Student: A loop arginine, ringed by light-chain residues, stands out at this site on the Hint domain-containing protein from Aliiroseovarius.

The target is: MTFQANTADFKATSETNAGLAKGTIVLTLRGEVAVEDLRVGDKVITRDVGAQPLRGLRRHTGESSIVEKDSFGTNRPARDMRVSVAQPFLMRHDGPIFATARLMAQDTHARLKNTPLYCLVFDQSHVIYADGAELAVA

The starting antibody Fv is: VH: QVQLVQSGAEVKKPGASVKVSCKASGYDFLKSLLHWVRQAPGQGLEWMGEILLIANMINYNEKFKSRVTMTRDTSTSTVYMELSSLRSEDTAVYYCARQDFETNDELWGQGTTVTVSS VL: DIQMTQSPSSLSASVGDRVTITCRASQGVLKFFAWYQQKPGKAPKLLIYSASSLQTGVPSRFSGSGSGTDFTFTISSLQPEDIATYYCQQSASYPYTFGQGTKLEIK

Folding the sequences together gives this model.
Amino acid sequence: MTFQANTADFKATSETNAGLAKGTIVLTLRGEVAVEDLRVGDKVITRDVGAQPLRGLRRHTGESSIVEKDSFGTNRPARDMRVSVAQPFLMRHDGPIFATARLMAQDTHARLKNTPLYCLVFDQSHVIYADGAELAVA
Amino acid sequence: QVQLVQSGAEVKKPGASVKVSCKASGYDFLKSLLHWVRQAPGQGLEWMGEILLIANMINYNEKFKSRVTMTRDTSTSTVYMELSSLRSEDTAVYYCARQDFETNDELWGQGTTVTVSS
Amino acid sequence: DIQMTQSPSSLSASVGDRVTITCRASQGVLKFFAWYQQKPGKAPKLLIYSASSLQTGVPSRFSGSGSGTDFTFTISSLQPEDIATYYCQQSASYPYTFGQGTKLEIK
Repeated sequence: MTFQANTADFKATSETNAGLAKGTIVLTLRGEVAVEDLRVGDKVITRDVGAQPLRGLRRHTGESSIVEKDSFGTNRPARDMRVSVAQPFLMRHDGPIFATARLMAQDTHARLKNTPLYCLVFDQSHVIYADGAELAVA
Repeated sequence: QVQLVQSGAEVKKPGASVKVSCKASGYDFLKSLLHWVRQAPGQGLEWMGEILLIANMINYNEKFKSRVTMTRDTSTSTVYMELSSLRSEDTAVYYCARQDFETNDELWGQGTTVTVSS
Repeated sequence: DIQMTQSPSSLSASVGDRVTITCRASQGVLKFFAWYQQKPGKAPKLLIYSASSLQTGVPSRFSGSGSGTDFTFTISSLQPEDIATYYCQQSASYPYTFGQGTKLEIK
């Protein structure tokens, strides 16, 4: 059974303001890897087209919040995760197909204005697994 | 050769359980996403759930969540699907199917017929 | 659950004909959408993924189009080996769901 995404549909939602905080676990062909430990050339598992090589890991500072454990279903994510408020998530059970952490994170006390964030760069937009949740990346 | 080989046909009584196996060979078992899909006689296809093997992350169709268990055995490259509290409506051919993350190829097992009759 | 409605439920066509099957999703699925072929007694085979992308090894006479809720599958020139039931499938939302199937016969 193939789950495949149209990468053109993700481009605008994942380009500049998305990102993952240090400690976020990304699923790769070499296993579960913290986002800060990813290297160019790592084969990151994508839901849409299988494993794809990471082309870059851009760092920036931005507003973040916490997406709570199970927000998108059991173990989605498997634990609370800190992400950019603009980080798009694939919704599997309700609402729009993609939603941002801003829309999903209800606890405004968890917001931080100046979080170091990691943005994964690929040749095309993809959907990856991070802490069990499915996220759009570029 | 790359293949998925499923266990043989099963005949069960209502209320029993069935455990279907799906053995992979010829490729890296962990670098794949594996699904279970069933097809009742003369009917269409019904997705039962999936297992992301490298992370052992499982997603069940809510319809079956209370009755289905999917497990992996990495030492034998085998995935199992166990369906409990069987009903006559569970009579179907059960397929495993996998998407390989390196090649993006999709491969289906031969199917396992499960018959539930009193 | 997203309901997938195929049309027609069956059809008969001659070798060389253009065949068109449609599928409508009850909610938008973007391009998280696939077409499968199933021959009698066999497991399904993926033909088209992401609504319009041809799976490796699938003949170019098969194609798909659409996005959102309305999708079309086409066989440009029907061949005898294309006798099968065809299913659409969405993978945008759990549970993944299939259409009811379209049984295609020659002649």

Tutor: That is Arg92. Every structure and binding effect here is computed, not measured. Numbering is sequential along each chain, and residues not marked heavy-chain or light-chain are the target's.

Student: Heavy-chain Ala97 grazes Met1, and heavy-chain Glu102 rests on Leu29. Does A97G+E102D do anything to binding?

Tutor: Not really; it's predicted to be neutral, so the parent sequence, our best so far, stays. Both shorter residues lose contact, suggesting those touches contribute little.

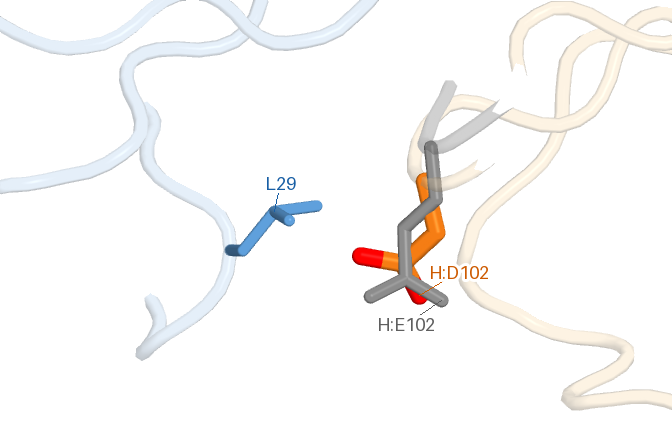
Heavy-chain E102D beside Leu29, with the old side chain gray, the new orange and the target blue. These views use one predicted model apiece and draw its polar contacts as dashes; a bond that most other predictions lack is treated as absent in the text.

Student: Heavy-chain Phe101 contacts Ile45 and Gly50 and hydrogen-bonds to Ala51, backbone to backbone. Light-chain Ala92 brushes Arg92 and Ile97. How does F101Y+A92P look?

Tutor: Unremarkable, with predicted binding unchanged. Proline's backbone bonds to Arg92, while tyrosine keeps phenylalanine's contacts, its hydroxyl apparently adding little.

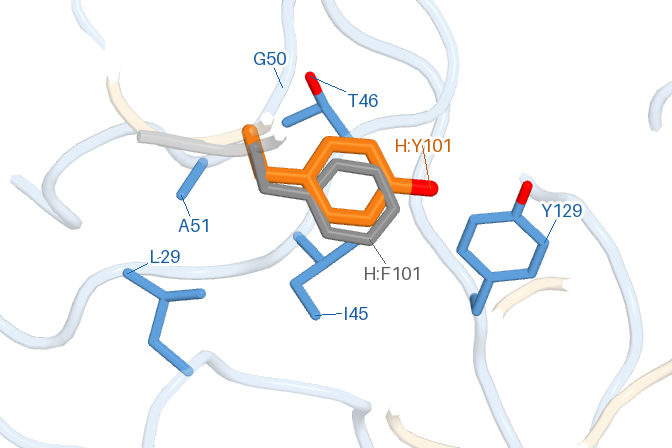
Heavy-chain F101Y near target Ile45, Gly50 and Ala51.

Student: Heavy-chain Asn59 hydrogen-bonds to Arg76. True or false: heavy-chain N59E+F101Y with light-chain A92W changes binding very little.

Tutor: False; predicted binding deteriorates. Glutamate forms a salt bridge with Arg76 and tryptophan reaches Leu90, Pro96 and Phe98, but hydrogen bonds to Met1 and Thr2 disappear. Tryptophan's bulk may unsettle the fit.

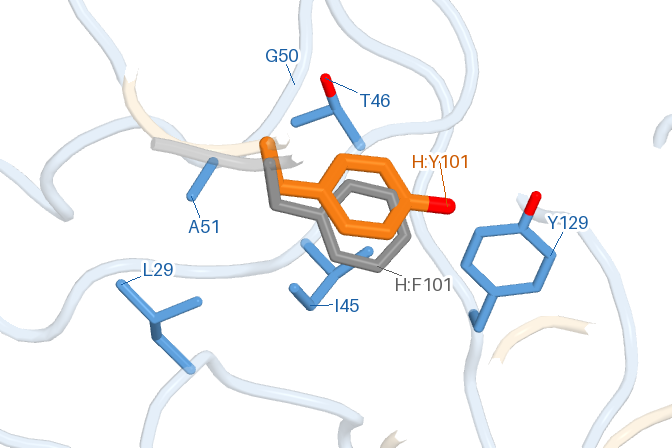
Heavy-chain F101Y near target Leu29, Ile45 and Ala51.

Student: Heavy-chain Leu33 has no steady contact, heavy-chain Gln99 skims the target's N-terminus, and light-chain Ser93 bonds to Arg92's backbone. Is L33I+Q99N+S93G worth it?

Tutor: Not for binding; no change is expected. Asparagine bonds to Met1's backbone while glycine gives up serine's bond, perhaps an even trade.

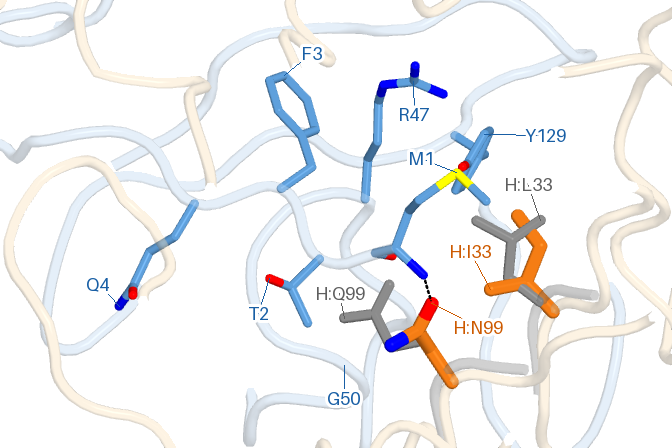
Heavy-chain L33I+Q99N with target Met1, Arg47 and Tyr129.

Student: Heavy-chain Leu52 lies against Leu27 and Tyr129. Does the mutant combining L52I with light-chain A92G+S93A, both beside Arg92, show enhanced affinity?

Tutor: Yes, predicted affinity is enhanced, and this becomes the parent sequence. Isoleucine keeps both partners, alanine meets Gly95, and heavy-chain Phe101 gains Leu29. Smaller light-chain residues may let the loops settle closer, though no replacement is tested alone.

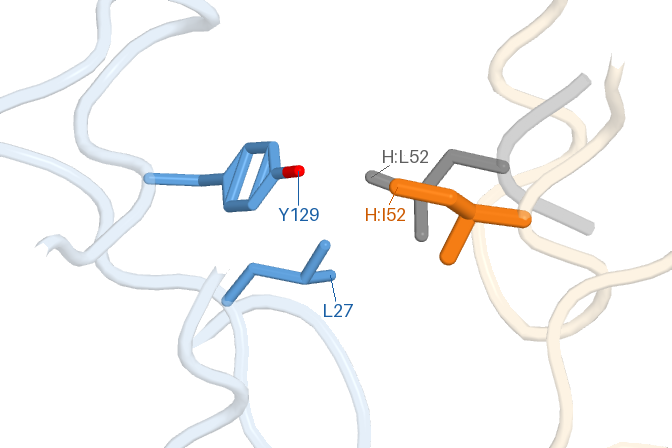
Heavy-chain L52I beside target Leu27 and Tyr129.

Student: Heavy-chain Lys31 touches Leu29. Light-chain Tyr94 now bonds to Arg76 and leans on Arg92. Would K31H+Y94D compromise the hold?

Tutor: Unlikely; the modelled hold tightens, and both replacements join the parent sequence. Histidine bonds to Leu29's backbone, and aspartate forms salt bridges with both arginines. Matching their positive charge plausibly helps, but histidine may share the credit.

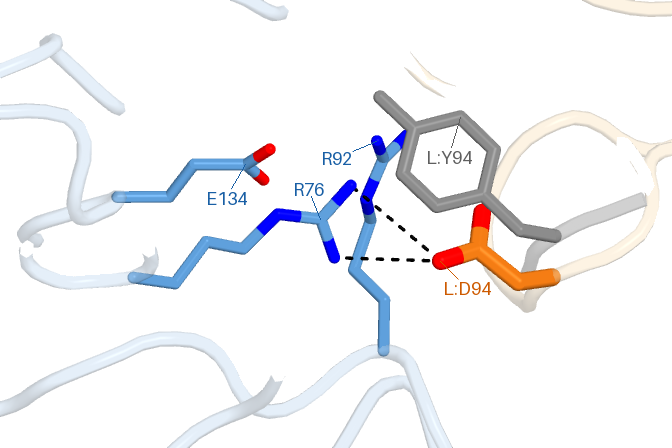
Light-chain Y94D with target Arg76 and Arg92.

Student: Light-chain Phe32 covers Arg47, Leu90 and Pro96, light-chain Tyr96 bonds to Arg92, and heavy-chain Glu102 still touches Leu29. Does F32R+Y96W+E102S affect binding at all?

Tutor: Yes, it greatly weakens predicted binding. Arginine and tryptophan abandon those partners for Ala5 and Met1 respectively, and serine hardly reaches Leu29. Trading an aromatic ring for positive charge near Arg47 is one likely cause.

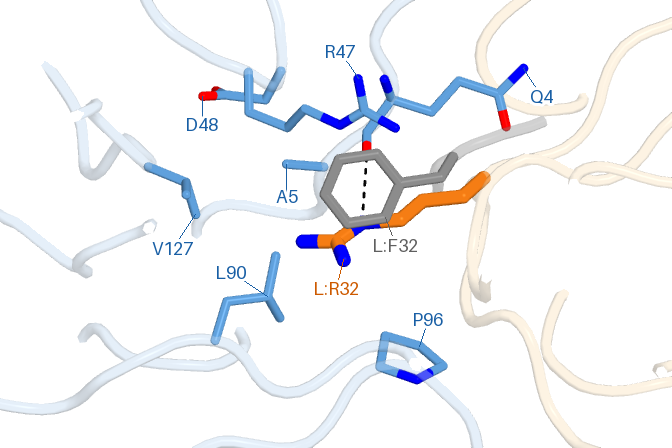
Light-chain F32R with target Ala5, Arg47, Leu90 and Pro96.

Student: Heavy-chain Ile52 contacts Leu27 and Tyr129, heavy-chain Phe101 spans Leu29, Ile45 and Gly50, and light-chain Gly92 grazes Arg47. How does I52L+F101L+G92A look?

Tutor: Unremarkable; computed binding holds level, though the antibody shifts. Heavy-chain Leu101 keeps only Ile45 and the Ala51 bond. Alanine may compensate by touching Pro96 and bonding to Arg47 through its backbone.

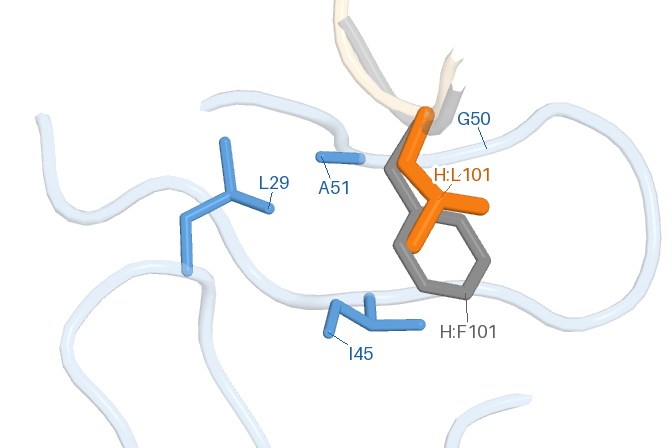
Heavy-chain F101L near target Leu29, Ile45 and Ala51.

Student: Light-chain Ala93 sits against Gly95. True or false: reverting it and two other positions, with heavy-chain I52L and light-chain G92A+A93S, changes little.

Tutor: False; predicted binding deteriorates. Serine returns to Arg92's backbone, the antibody moves, and some Leu29 packing goes. The previous mutant tolerates the other two reversions, which points toward serine without proving it.

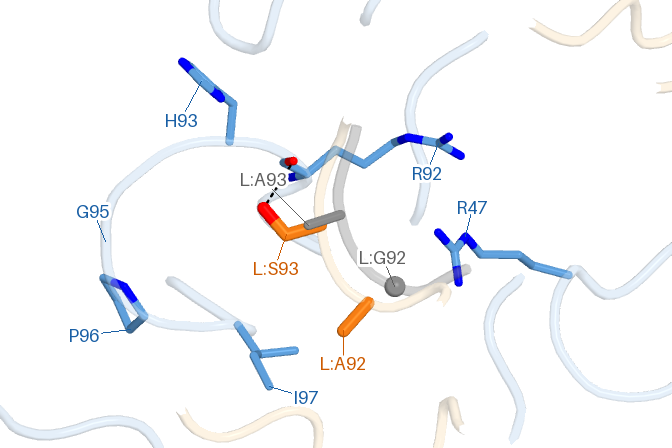
Light-chain G92A+A93S beside target Arg92, Gly95 and Pro96.

Student: I'm thinking about heavy-chain E102D, at Leu29, with light-chain F32Y, over Leu90 and Pro96. Worth it?

Tutor: Not for binding; no change is expected. Aspartate scarcely reaches Leu29, while tyrosine keeps Leu90 and Pro96, probably because the ring survives.

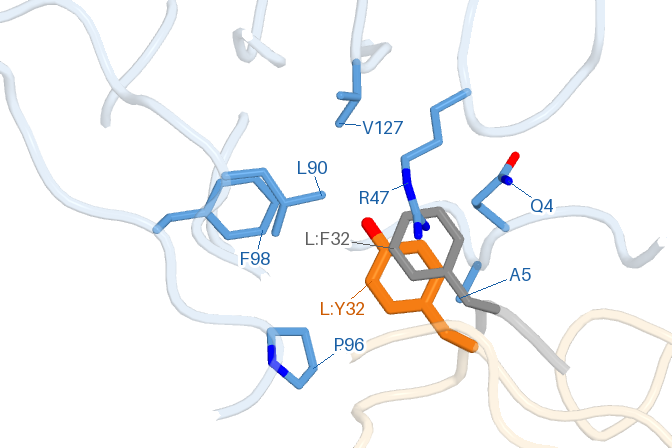
Light-chain F32Y with target Gln4, Ala5, Leu90 and Pro96.

Student: Light-chain Leu30 contacts Pro96, light-chain Gly92 brushes it, and light-chain Phe33 has no steady partner. Does L30Y+F33L+G92A enhance affinity over the parent sequence?

Tutor: No, predicted affinity is comparable. The antibody repositions and tyrosine bonds to Lys11, but lost packing at Gly50 and Pro96 may offset that.

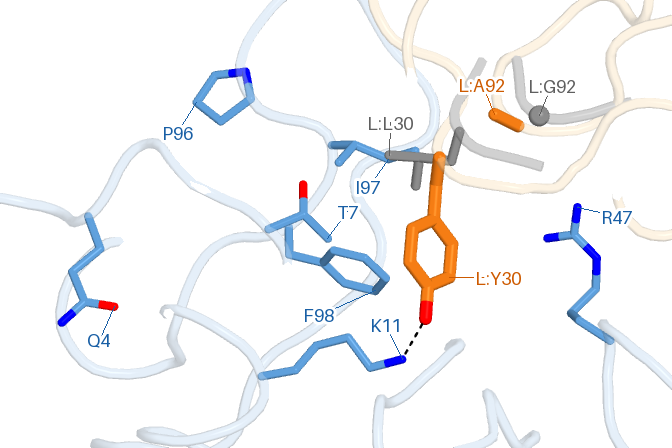
Light-chain L30Y+G92A with target Lys11, Pro96 and Phe98.

Student: Light-chain Ser50 skims Thr2, and light-chain Ala93 meets Gly95. Would S50K+A93T compromise the hold?

Tutor: Unlikely; the modelled hold stays the same. Lysine reaches Val49, and threonine stays against Gly95, adding a bond to its backbone. That bond may merely replace one to water.

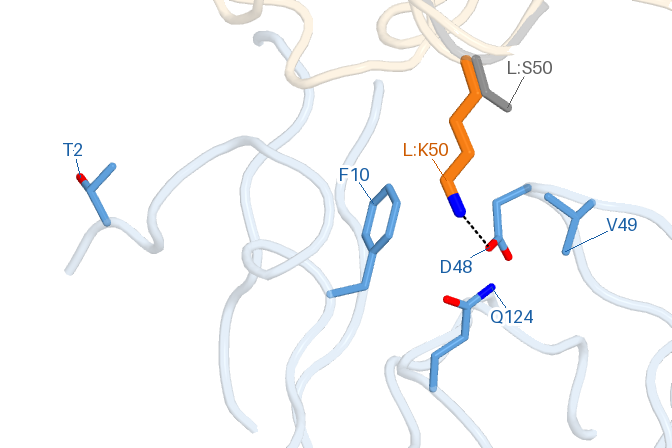
Light-chain S50K near target Thr2 and Val49.

Student: Heavy-chain Ile52 and heavy-chain Ala55 touch Leu27, and light-chain Tyr96 bonds to Arg92. Does I52M+A55N+Y96D do anything?

Tutor: Not really; the prediction is neutral. Methionine keeps Leu27 and Tyr129, and asparagine bonds to Glu32, possibly making up for aspartate's faint contact with Arg92.

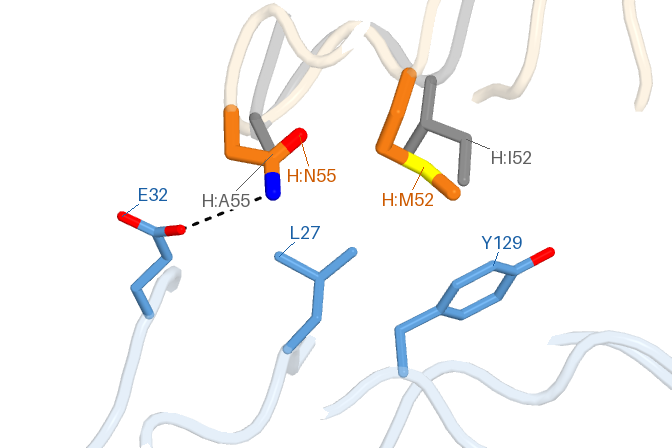
Heavy-chain I52M+A55N with target Leu27, Glu32 and Tyr129.

Student: Heavy-chain Met57 rests on Tyr129. How does M57F look alongside light-chain F32Y, at the Pro96 patch?

Tutor: Unremarkable, with computed binding unchanged. Phenylalanine moves to Leu27 and Gly132, and tyrosine retains Arg47 and Pro96, apparently giving equivalent packing.

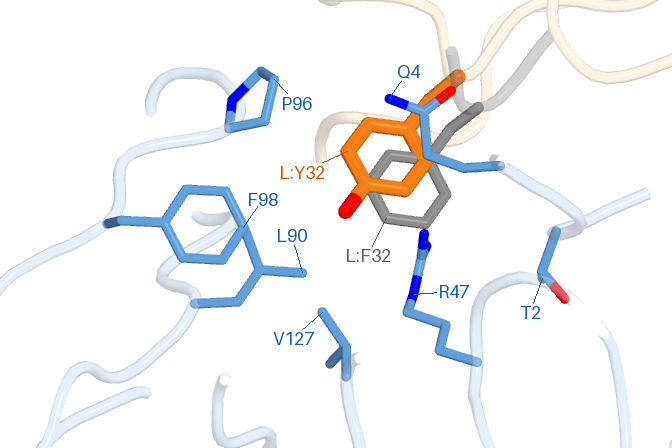
Light-chain F32Y with target Arg47, Leu90 and Pro96.

Student: Heavy-chain Ile54 contacts Leu29 and Gly31, beside heavy-chain Ile52 on Leu27 and Tyr129. True or false: I52T+I54L changes binding very little.

Tutor: False; predicted binding falls. Threonine loses Tyr129 and only grazes Leu27, while leucine swaps Leu29 for Leu27. A small polar residue probably covers this hydrophobic patch poorly, though either replacement could be responsible.

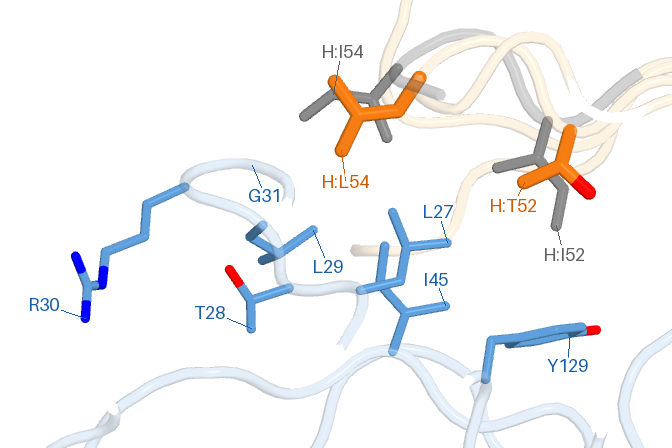
Heavy-chain I52T+I54L with target Leu27, Leu29 and Tyr129.

Student: Heavy-chain Asn104 bonds to Val49's backbone, near heavy-chain Phe101 on Ile45. Is F101W+N104V worth it?

Tutor: Not for binding; no change is expected. Tryptophan keeps Ile45, Gly50 and Ala51, and both new residues reach Phe3, perhaps balancing the lost Val49 bond.

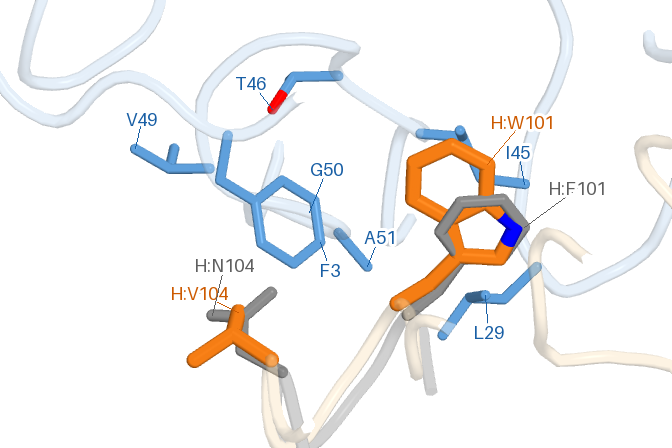
Heavy-chain F101W+N104V with target Phe3, Ile45 and Val49.

Student: Light-chain Ser91 bonds to Arg47 through its backbone, and heavy-chain Ile54 covers Leu29 and Gly31. Does S91N+I54R enhance affinity?

Tutor: No, predicted affinity is diminished. Asparagine keeps the Arg47 bond and arginine bonds to Leu29's backbone, but neighbouring heavy-chain residues lose Leu27 and Leu29. The long, charged side chain may disrupt that packing.

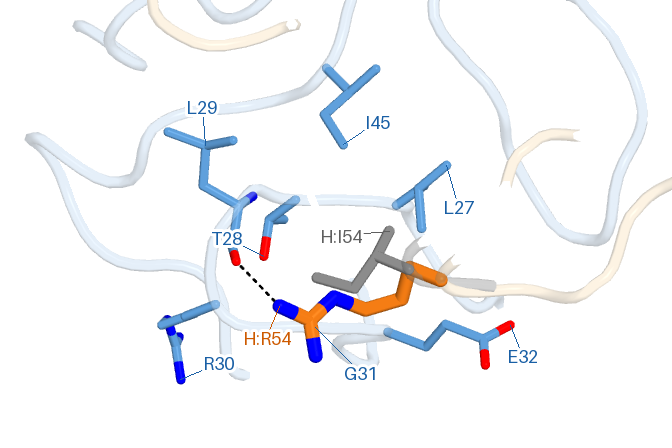
Heavy-chain I54R near target Leu27, Leu29 and Gly31.

Student: Which design comes out best?

Tutor: The one carrying heavy-chain K31H+L52I and light-chain A92G+S93A+Y94D. It is predicted to bind better than the start, with a confidently modelled interface.

Its sequence is: VH: QVQLVQSGAEVKKPGASVKVSCKASGYDFLHSLLHWVRQAPGQGLEWMGEIILIANMINYNEKFKSRVTMTRDTSTSTVYMELSSLRSEDTAVYYCARQDFETNDELWGQGTTVTVSS VL: DIQMTQSPSSLSASVGDRVTITCRASQGVLKFFAWYQQKPGKAPKLLIYSASSLQTGVPSRFSGSGSGTDFTFTISSLQPEDIATYYCQQSGADPYTFGQGTKLEIK

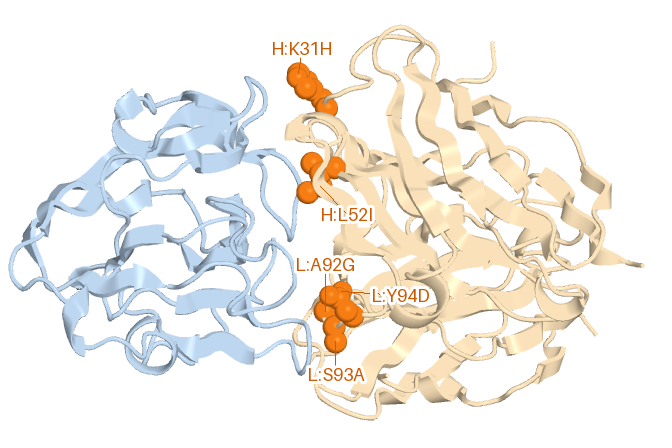
The final complex, target pale blue and antibody pale orange, with changed side chains as orange spheres.

Student: So what does this target want?

Tutor: The predictions favor hydrophobic cover over Leu27, Leu29, Ile45 and Tyr129. That means isoleucine or a similar residue at heavy-chain 52, isoleucine at heavy-chain 54, and an aromatic residue or leucine at heavy-chain 101, preserving the backbone bond to Ala51. Histidine suits heavy-chain 31, at the edge of that patch.

On the light chain, they favor an aromatic ring at 32 over Pro96, a small residue at 92, alanine or threonine at 93 against Gly95, and aspartate at 94 between Arg76 and Arg92.

They discourage arginine at light-chain 32 or heavy-chain 54, threonine at heavy-chain 52, and tryptophan at light-chain 92 or 96, although all these lessons come from combined replacements. An added hydrogen bond seldom improves predicted binding when packing is lost elsewhere.